Side-chain swaps in a nanobody against Anaplasma ribonuclease P protein component

Target sequence: MRLRGVVTLKKRREFSHARFSGRSASSGGLLLQAVEDPAGPSGSAGLVRVGFTVSKKSGNSVVRNRIRRRLRVVAQDVISASAARGFCYVFVSSSRLSYAKVSDLRSSLVSCLKRLKLYTPASD

Starting nanobody, numbered sequentially rather than by an antibody scheme: QVQLVESGGGLVQAGGSLRLSCAASRRGSSFFQTAWFRQAPGKEREFVAKIITEFDLETYGDSVKGRFTISRDNAEYLVYLQMDSLKPEDTAVYYCAAEDSSGGYLPVNHFKYWGQGTQVTVSS

Modelled complex:
Amino acid sequence: MRLRGVVTLKKRREFSHARFSGRSASSGGLLLQAVEDPAGPSGSAGLVRVGFTVSKKSGNSVVRNRIRRRLRVVAQDVISASAARGFCYVFVSSSRLSYAKVSDLRSSLVSCLKRLKLYTPASD
Amino acid sequence: QVQLVESGGGLVQAGGSLRLSCAASRRGSSFFQTAWFRQAPGKEREFVAKIITEFDLETYGDSVKGRFTISRDNAEYLVYLQMDSLKPEDTAVYYCAAEDSSGGYLPVNHFKYWGQGTQVTVSS
Repeated sequence: MRLRGVVTLKKRREFSHARFSGRSASSGGLLLQAVEDPAGPSGSAGLVRVGFTVSKKSGNSVVRNRIRRRLRVVAQDVISASAARGFCYVFVSSSRLSYAKVSDLRSSLVSCLKRLKLYTPASD
Repeated sequence: QVQLVESGGGLVQAGGSLRLSCAASRRGSSFFQTAWFRQAPGKEREFVAKIITEFDLETYGDSVKGRFTISRDNAEYLVYLQMDSLKPEDTAVYYCAAEDSSGGYLPVNHFKYWGQGTQVTVSS
């Protein structure tokens, strides 16, 4: 359950905040929502906060759990290394993610971050 | 040019129900998000509900949560607002709004296309 390099959002209010107050982009059946973290970039010991929304429309419970696991891998790999600090990120799935590989999800996430102007790789 | 057309407004007694529909003038129009707003006489326009269509991600204003449901019909390219447990304070002109951009950096609730509005009147 614990993700390395990021902190998981838990409260419904946090997800609603991202959905209502943030900015968003989609790519490859992934929607990425980003909202400024009220605690700032130093909050949560400097770790980025992430949340996951995998709707019933994305598939049965087996499919949804697989999507969640793959999204967690991608979040650990990409958000911690290449996403702007001071934001909370919520990953939202669609049915298109039912068969998405980790590599596809990684590409989709990077595309979303670039569109939001939140992609901050170590070297540019 | 895309125009949005609302329908389904009318007069209803408190406690009753109405369903509003929003259609694009150009069939097959695809929108990233579609929303309902309302404006009562002498008041500012108020957010009611929105849906990010591919993801069926619904967001509701606090005053209507639990009573109103936004939904869509992909085959007909229609967006609905089901309004249940109507109150006199729901009386307003209801507007459909949409945004066709799925990427890039957008403020929350940015909507490029707007309908002309449909009157909903809830009597005591």

All structures and binding outcomes here are computed predictions, and none comes from an experiment.

1. Problem: Binder Gly103, in CDR3, has no steady target contact. What does Gly103Ser do? Solution: The swap is predicted to be tolerated, and the starting design remains the parent sequence. Serine only grazes target Arg115, probably too lightly to matter.

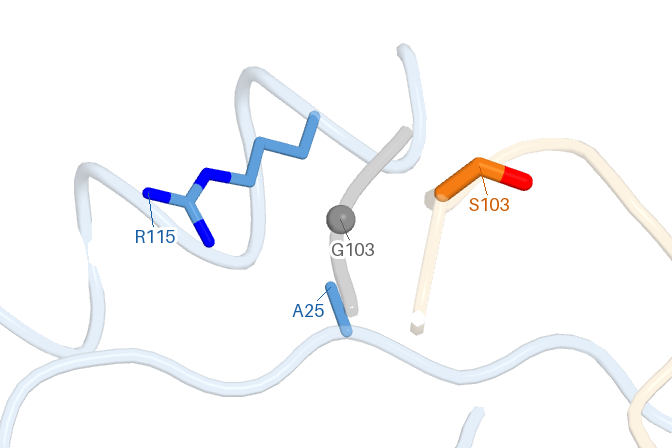
Gly103Ser near target Ala25 and Arg115, with the old residue gray, the new one orange and the target blue. Each close-up shows one of several predicted models, with close polar atoms joined by dashes; the text follows the consensus of the predictions, so the two can differ.

2. Problem: Binder Glu54 (CDR2) forms a salt bridge with target Arg96, and binder Val108 (CDR3) rests against target Phe20, Ser21 and Gly22. How does Glu54Trp/Val108Tyr fare? Solution: Predicted affinity is far lower, and no reliable pose emerges. Either the lost charge pair or the added bulk could be responsible.

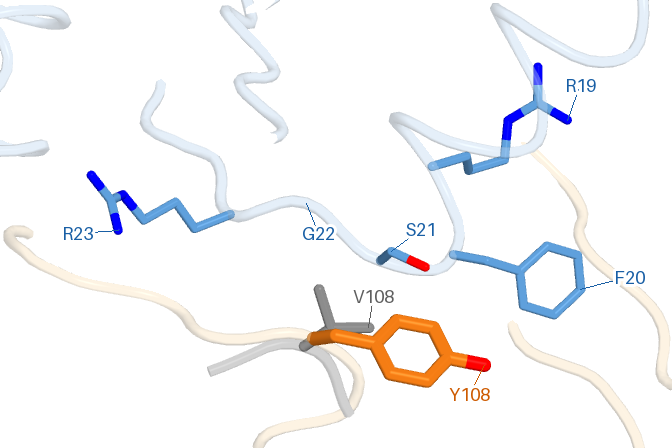
Val108Tyr beside target Arg19 through Arg23.

3. Problem: Binder Phe55 (CDR2) nestles among target Ser26, Gly29, Leu30, Leu31, Val92, Ser93 and Ser94. What follows from Phe55Thr? Solution: It is predicted to be severely damaging, and the binder cannot be placed with confidence. Threonine is probably too small and polar to cover this partly hydrophobic patch.

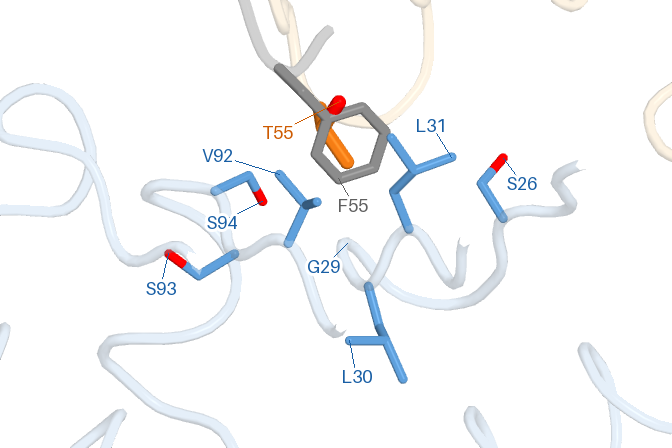
Phe55Thr among target residues including Leu30, Leu31 and Val92.

4. Problem: In CDR3, Leu106 brushes target Arg23, while Val108 lies on target Phe20 through Gly22. What about Leu106Trp/Val108Asn? Solution: Predicted affinity increases, making this the parent sequence. Binder Trp106 and Gly104 form backbone hydrogen bonds with target Ser24 and Ser26, respectively. Binder Asn108 hydrogen-bonds to target Ser24 and the backbones of Ala18, Arg19 and Gly22. An amide plausibly suits these polar groups, though this step isolates neither swap.

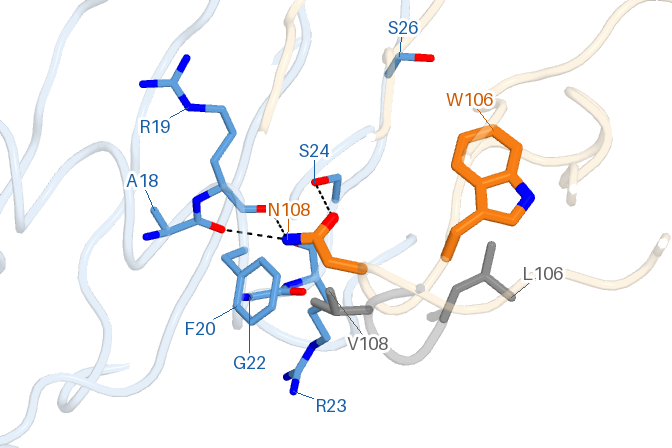
Leu106Trp/Val108Asn with target residues including Ala18, Arg19, Gly22 and Ser24.

5. Problem: In CDR2, Ile52 touches target Leu31, and Phe55 covers the patch around it. How does Ile52Phe/Phe55Asn compare? Solution: It scores far below the parent sequence and has no dependable pose. A ring at 52 apparently cannot replace the one at 55, and may itself fit poorly.

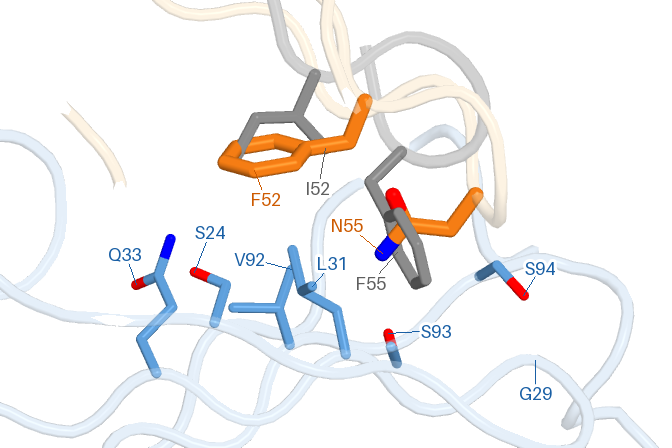
Ile52Phe/Phe55Asn near target Leu31, Gln33 and Val92.

6. Problem: Binder Asp56 (CDR2) makes a salt bridge with target Lys57, and binder Tyr105 (CDR3) leans on target Arg23 and Leu116. What does Asp56Leu/Tyr105Lys do? Solution: It is predicted to weaken binding. Leucine still touches target Lys57 without the salt bridge, lysine hardly reaches target Arg23, and the backbone bonds to target Ser24 and Ser26 disappear. Extra positive charge may suit this basic surface poorly.

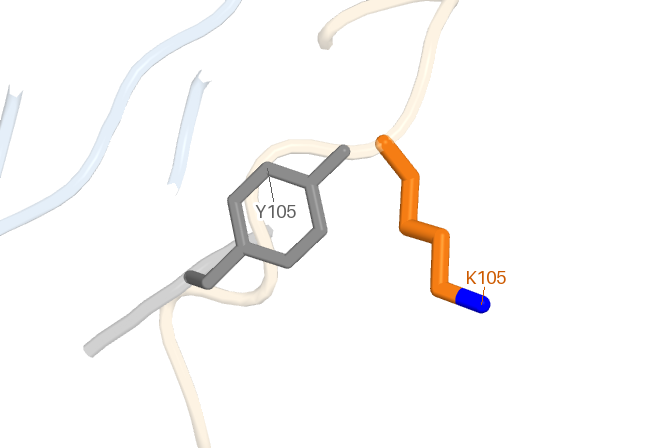
Tyr105Lys, with the old binder overlaid on the new pose and no target residue close enough to draw.

7. Problem: In CDR3, Gly104 and Asn109 hydrogen-bond to the target backbone at Ser26 and Phe20, respectively. How does Gly104Ser/Asn109Gly fare? Solution: Predicted affinity decreases. The pose shifts and both bonds vanish, with serine just skimming target Ser24. Either swap could be reshaping the loop.

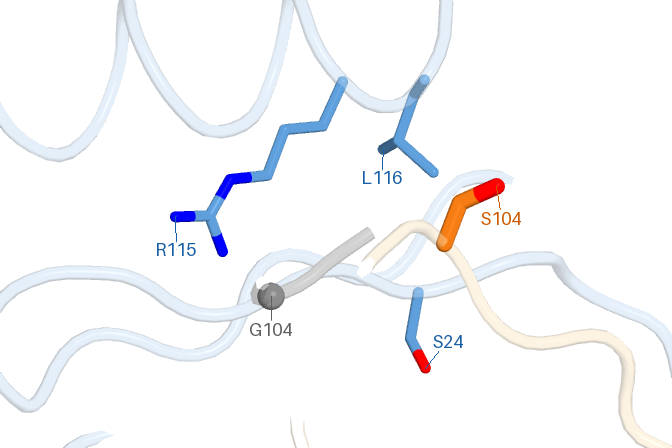
Gly104Ser near target Ser24, Arg115 and Leu116, with the old binder overlaid on the new pose.

8. Problem: Binder Pro107 (CDR3) lightly touches target Gly22 and Arg23. What follows from Pro107Arg? Solution: The swap is predicted to be advantageous and joins the parent sequence. Arginine makes the same faint contacts, so they do not explain the gain.

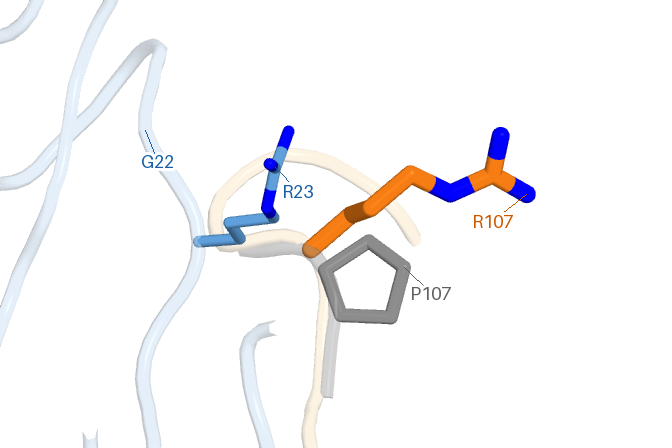
Pro107Arg beside target Gly22 and Arg23.

9. Problem: Binder Phe55 sits against the patch around target Leu30 and Leu31. What about Phe55Lys? Solution: Predicted affinity decreases sharply. Lysine touches target Leu31, Val92 and Ser94 and hydrogen-bonds to the Ser93 backbone, but binder Phe47 and Ile52 lose their packing. One new bond seems a poor exchange for a broad nonpolar ring.

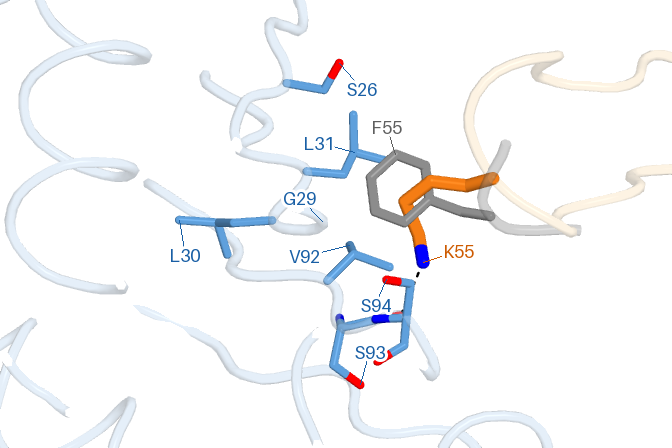
Phe55Lys among target residues including Leu31, Val92 and Ser93.

10. Problem: Binder Asn108 hydrogen-bonds to target Ala18, Arg19, Gly22 and Ser24. How does Asn108Gly compare? Solution: It scores below the parent sequence. Glycine keeps only the backbone bond to target Gly22, suggesting that the amide side chain contributes in its own right.

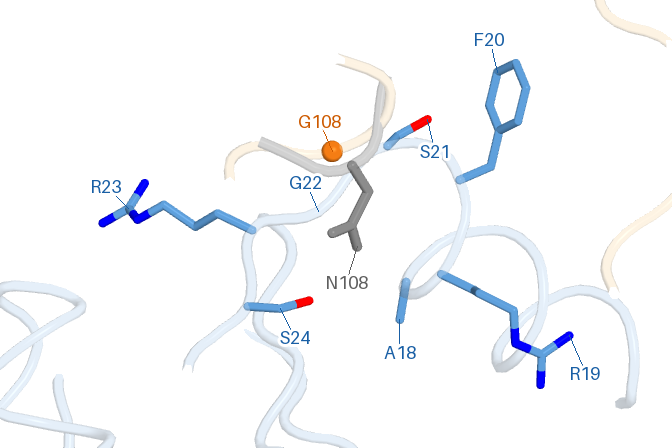
Asn108Gly beside target Ala18 through Ser24.

11. Problem: Besides making those bonds, binder Asn108 fits against target Arg19, Phe20, Gly22 and Arg23. What does Asn108Val do? Solution: It is predicted to weaken binding greatly. The pose shifts, leaving valine without a lasting target contact, probably because its side chain cannot hydrogen-bond.

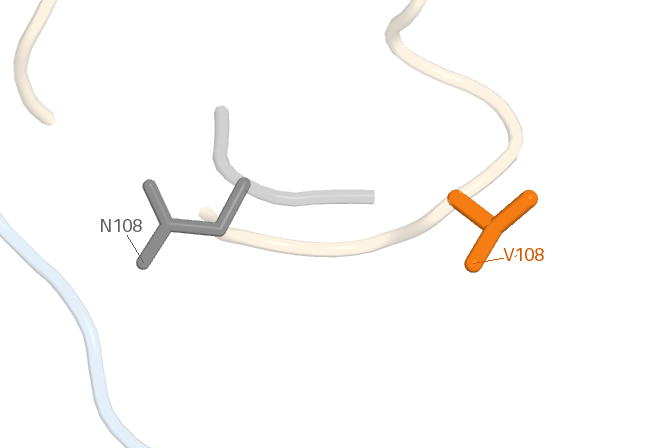
Asn108Val, with the old binder overlaid on the new pose and no target residue close enough to draw.

12. Problem: Binder Gly104 now only grazes target Ala25 and Arg115. How does Gly104Ala fare? Solution: Predicted affinity is higher, and alanine enters the parent sequence. Its own contacts are unchanged, but binder Phe32 now meets target Ser24, and the backbone of binder Glu58 hydrogen-bonds to target Arg19. The methyl group may help indirectly by restraining the loop.

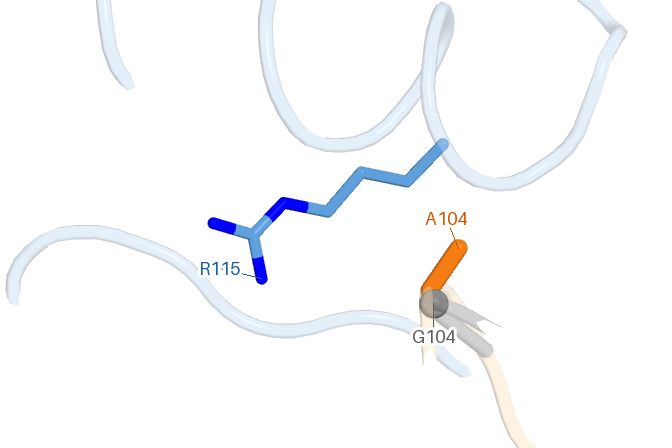
Gly104Ala near target Arg115.

13. Problem: Binder Thr59 (CDR2) rests on target Phe20, while binder Asn108 bonds to target Ala18, Gly22 and Ser24. What about Thr59Pro/Asn108Gly? Solution: The pair is predicted to be highly damaging. Proline contacts target Arg19 and Phe20, glycine has no steady partner, and binder Lys50 loses its bond to the backbone of target Arg19. Proline may compound the loss of the amide by distorting CDR2.

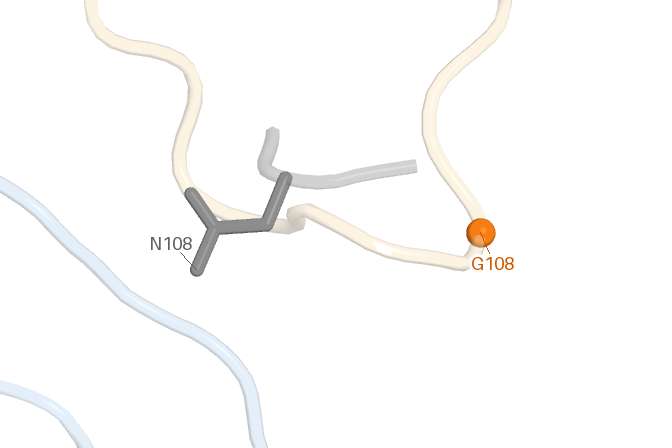
Asn108Gly, with the old binder overlaid on the new pose and no target residue close enough to draw.

14. Problem: Binder Gln33 (CDR1) has no steady target contact, and binder Tyr105 touches target Arg23 and Leu116. What follows from Gln33Ala/Tyr105Ile? Solution: Predicted affinity is lower. Isoleucine trades that packing for a backbone bond to target Ser24, and binder Asp56 and Leu57 lose contacts. These losses may outweigh gains at binder Phe32 and Glu54, but neither swap can be singled out.

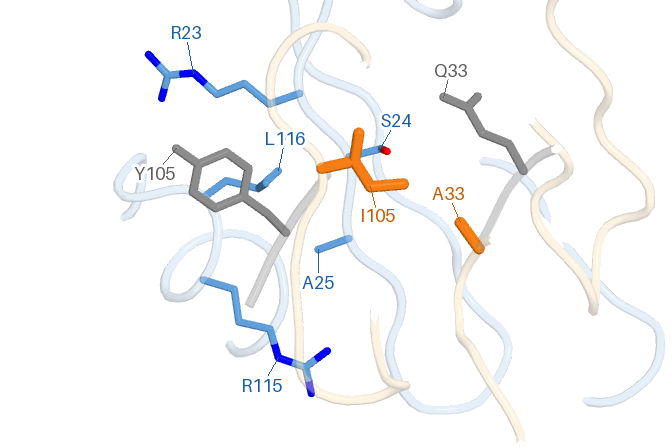
Gln33Ala/Tyr105Ile with target residues including Arg23, Ser24 and Leu116.

15. Problem: Binder Tyr105 lies against target Arg23 and Leu116. What does Tyr105Thr do? Solution: Predicted affinity is about the same, and the parent sequence keeps tyrosine. Threonine hydrogen-bonds to target Arg23 and touches Arg115 and Leu116, which plausibly compensates for the missing ring.

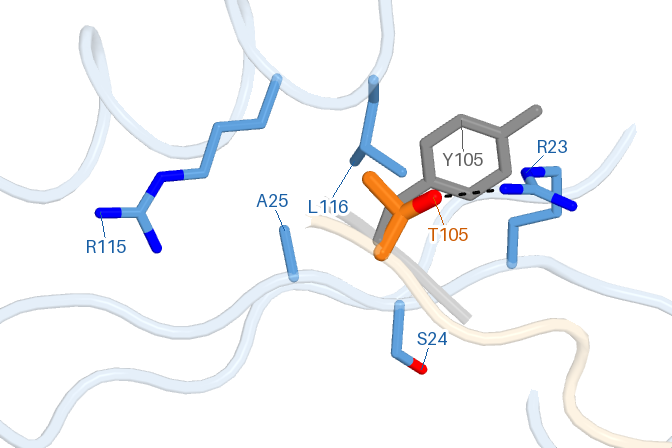
Tyr105Thr near target Arg23, Arg115 and Leu116.

16. Problem: Binder Arg107 makes only glancing contact with target Gly22 and Arg23. How does Arg107Gly compare? Solution: It scores far below the parent sequence. Glycine brushes target Gly22, while binder Phe32, Leu57 and Glu58 lose contacts. Local contacts do not explain so large a drop; glycine may make CDR3 too flexible.

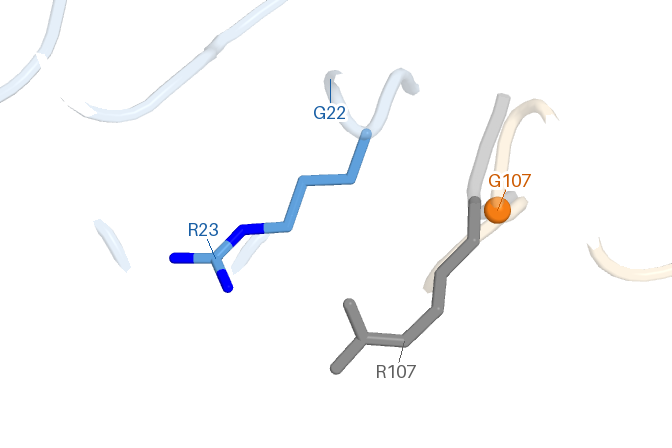
Arg107Gly beside target Gly22 and Arg23.

17. Problem: Binder Asn108 bonds to target Ala18, Gly22 and Ser24. With binder Ala104 now present, how does Asn108Val fare? Solution: Predicted affinity is again much lower. Valine lies along target Arg19 through Arg23 and keeps the Gly22 backbone bond, but lacks the other hydrogen bonds. Packing apparently cannot replace them.

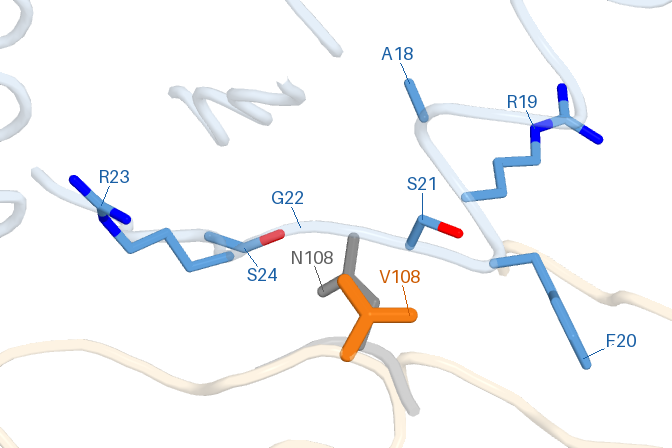
Asn108Val beside target Ala18 through Ser24.

18. Problem: Binder Ile52 contacts target Leu31, and binder Tyr105 contacts target Arg23 and Leu116. What about Ile52Leu/Tyr105Thr? Solution: The pair is predicted to be tolerated, and the parent sequence stands. Leucine only skims target Leu31 and Gln33, while threonine repeats its contacts from step 15. Position 52 seems to accept a similar aliphatic side chain.

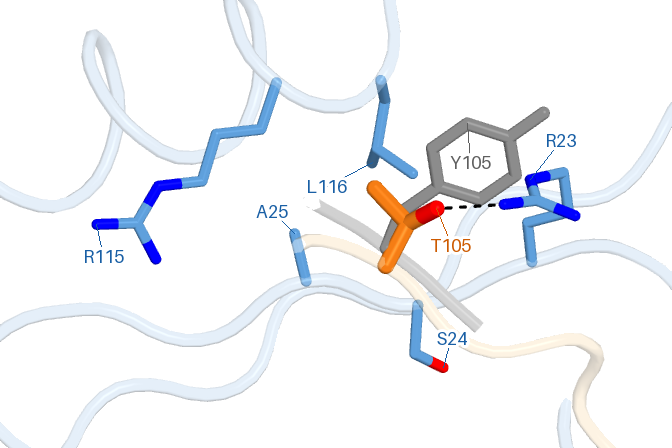
Tyr105Thr with target residues including Arg23, Arg115 and Leu116.

The best design, from step 12, carries Gly104Ala/Leu106Trp/Pro107Arg/Val108Asn. It scores far above the start, and its interface is confidently predicted.

Final sequence: QVQLVESGGGLVQAGGSLRLSCAASRRGSSFFQTAWFRQAPGKEREFVAKIITEFDLETYGDSVKGRFTISRDNAEYLVYLQMDSLKPEDTAVYYCAAEDSSGAYWRNNHFKYWGQGTQVTVSS

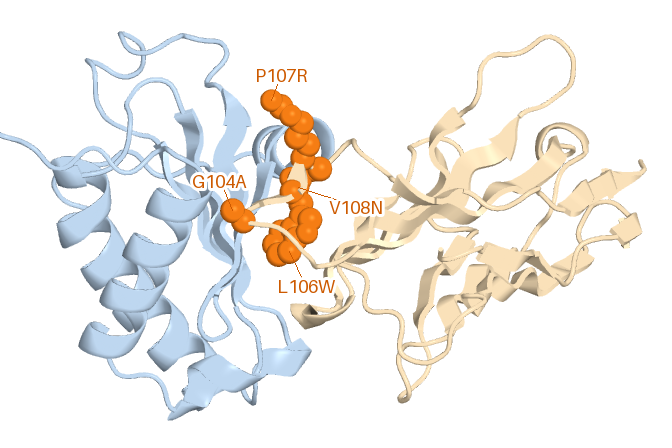
The final complex, with the target pale blue, the binder pale orange and side chains that differ from the start as orange spheres.

The predictions favor two binder anchors: aromatic Phe55 on the patch around target Leu30, Leu31 and Val92, and hydrogen-bonding Asn108 against target Ala18 through Ser24. They also favor alanine over glycine at binder position 104 and arginine at 107, perhaps for loop shape. Binder Trp106 pairs with the backbone of target Ser24, and acidic binder Glu54 and Asp56 meet target Arg96 and Lys57, although no step tests these three individually. Binder position 105 accepts tyrosine or threonine, and 52 accepts leucine alongside that threonine.

The predictions argue against small polar or positively charged replacements at binder position 55, valine or glycine at 108, and glycine at 107, however little that position touches the target.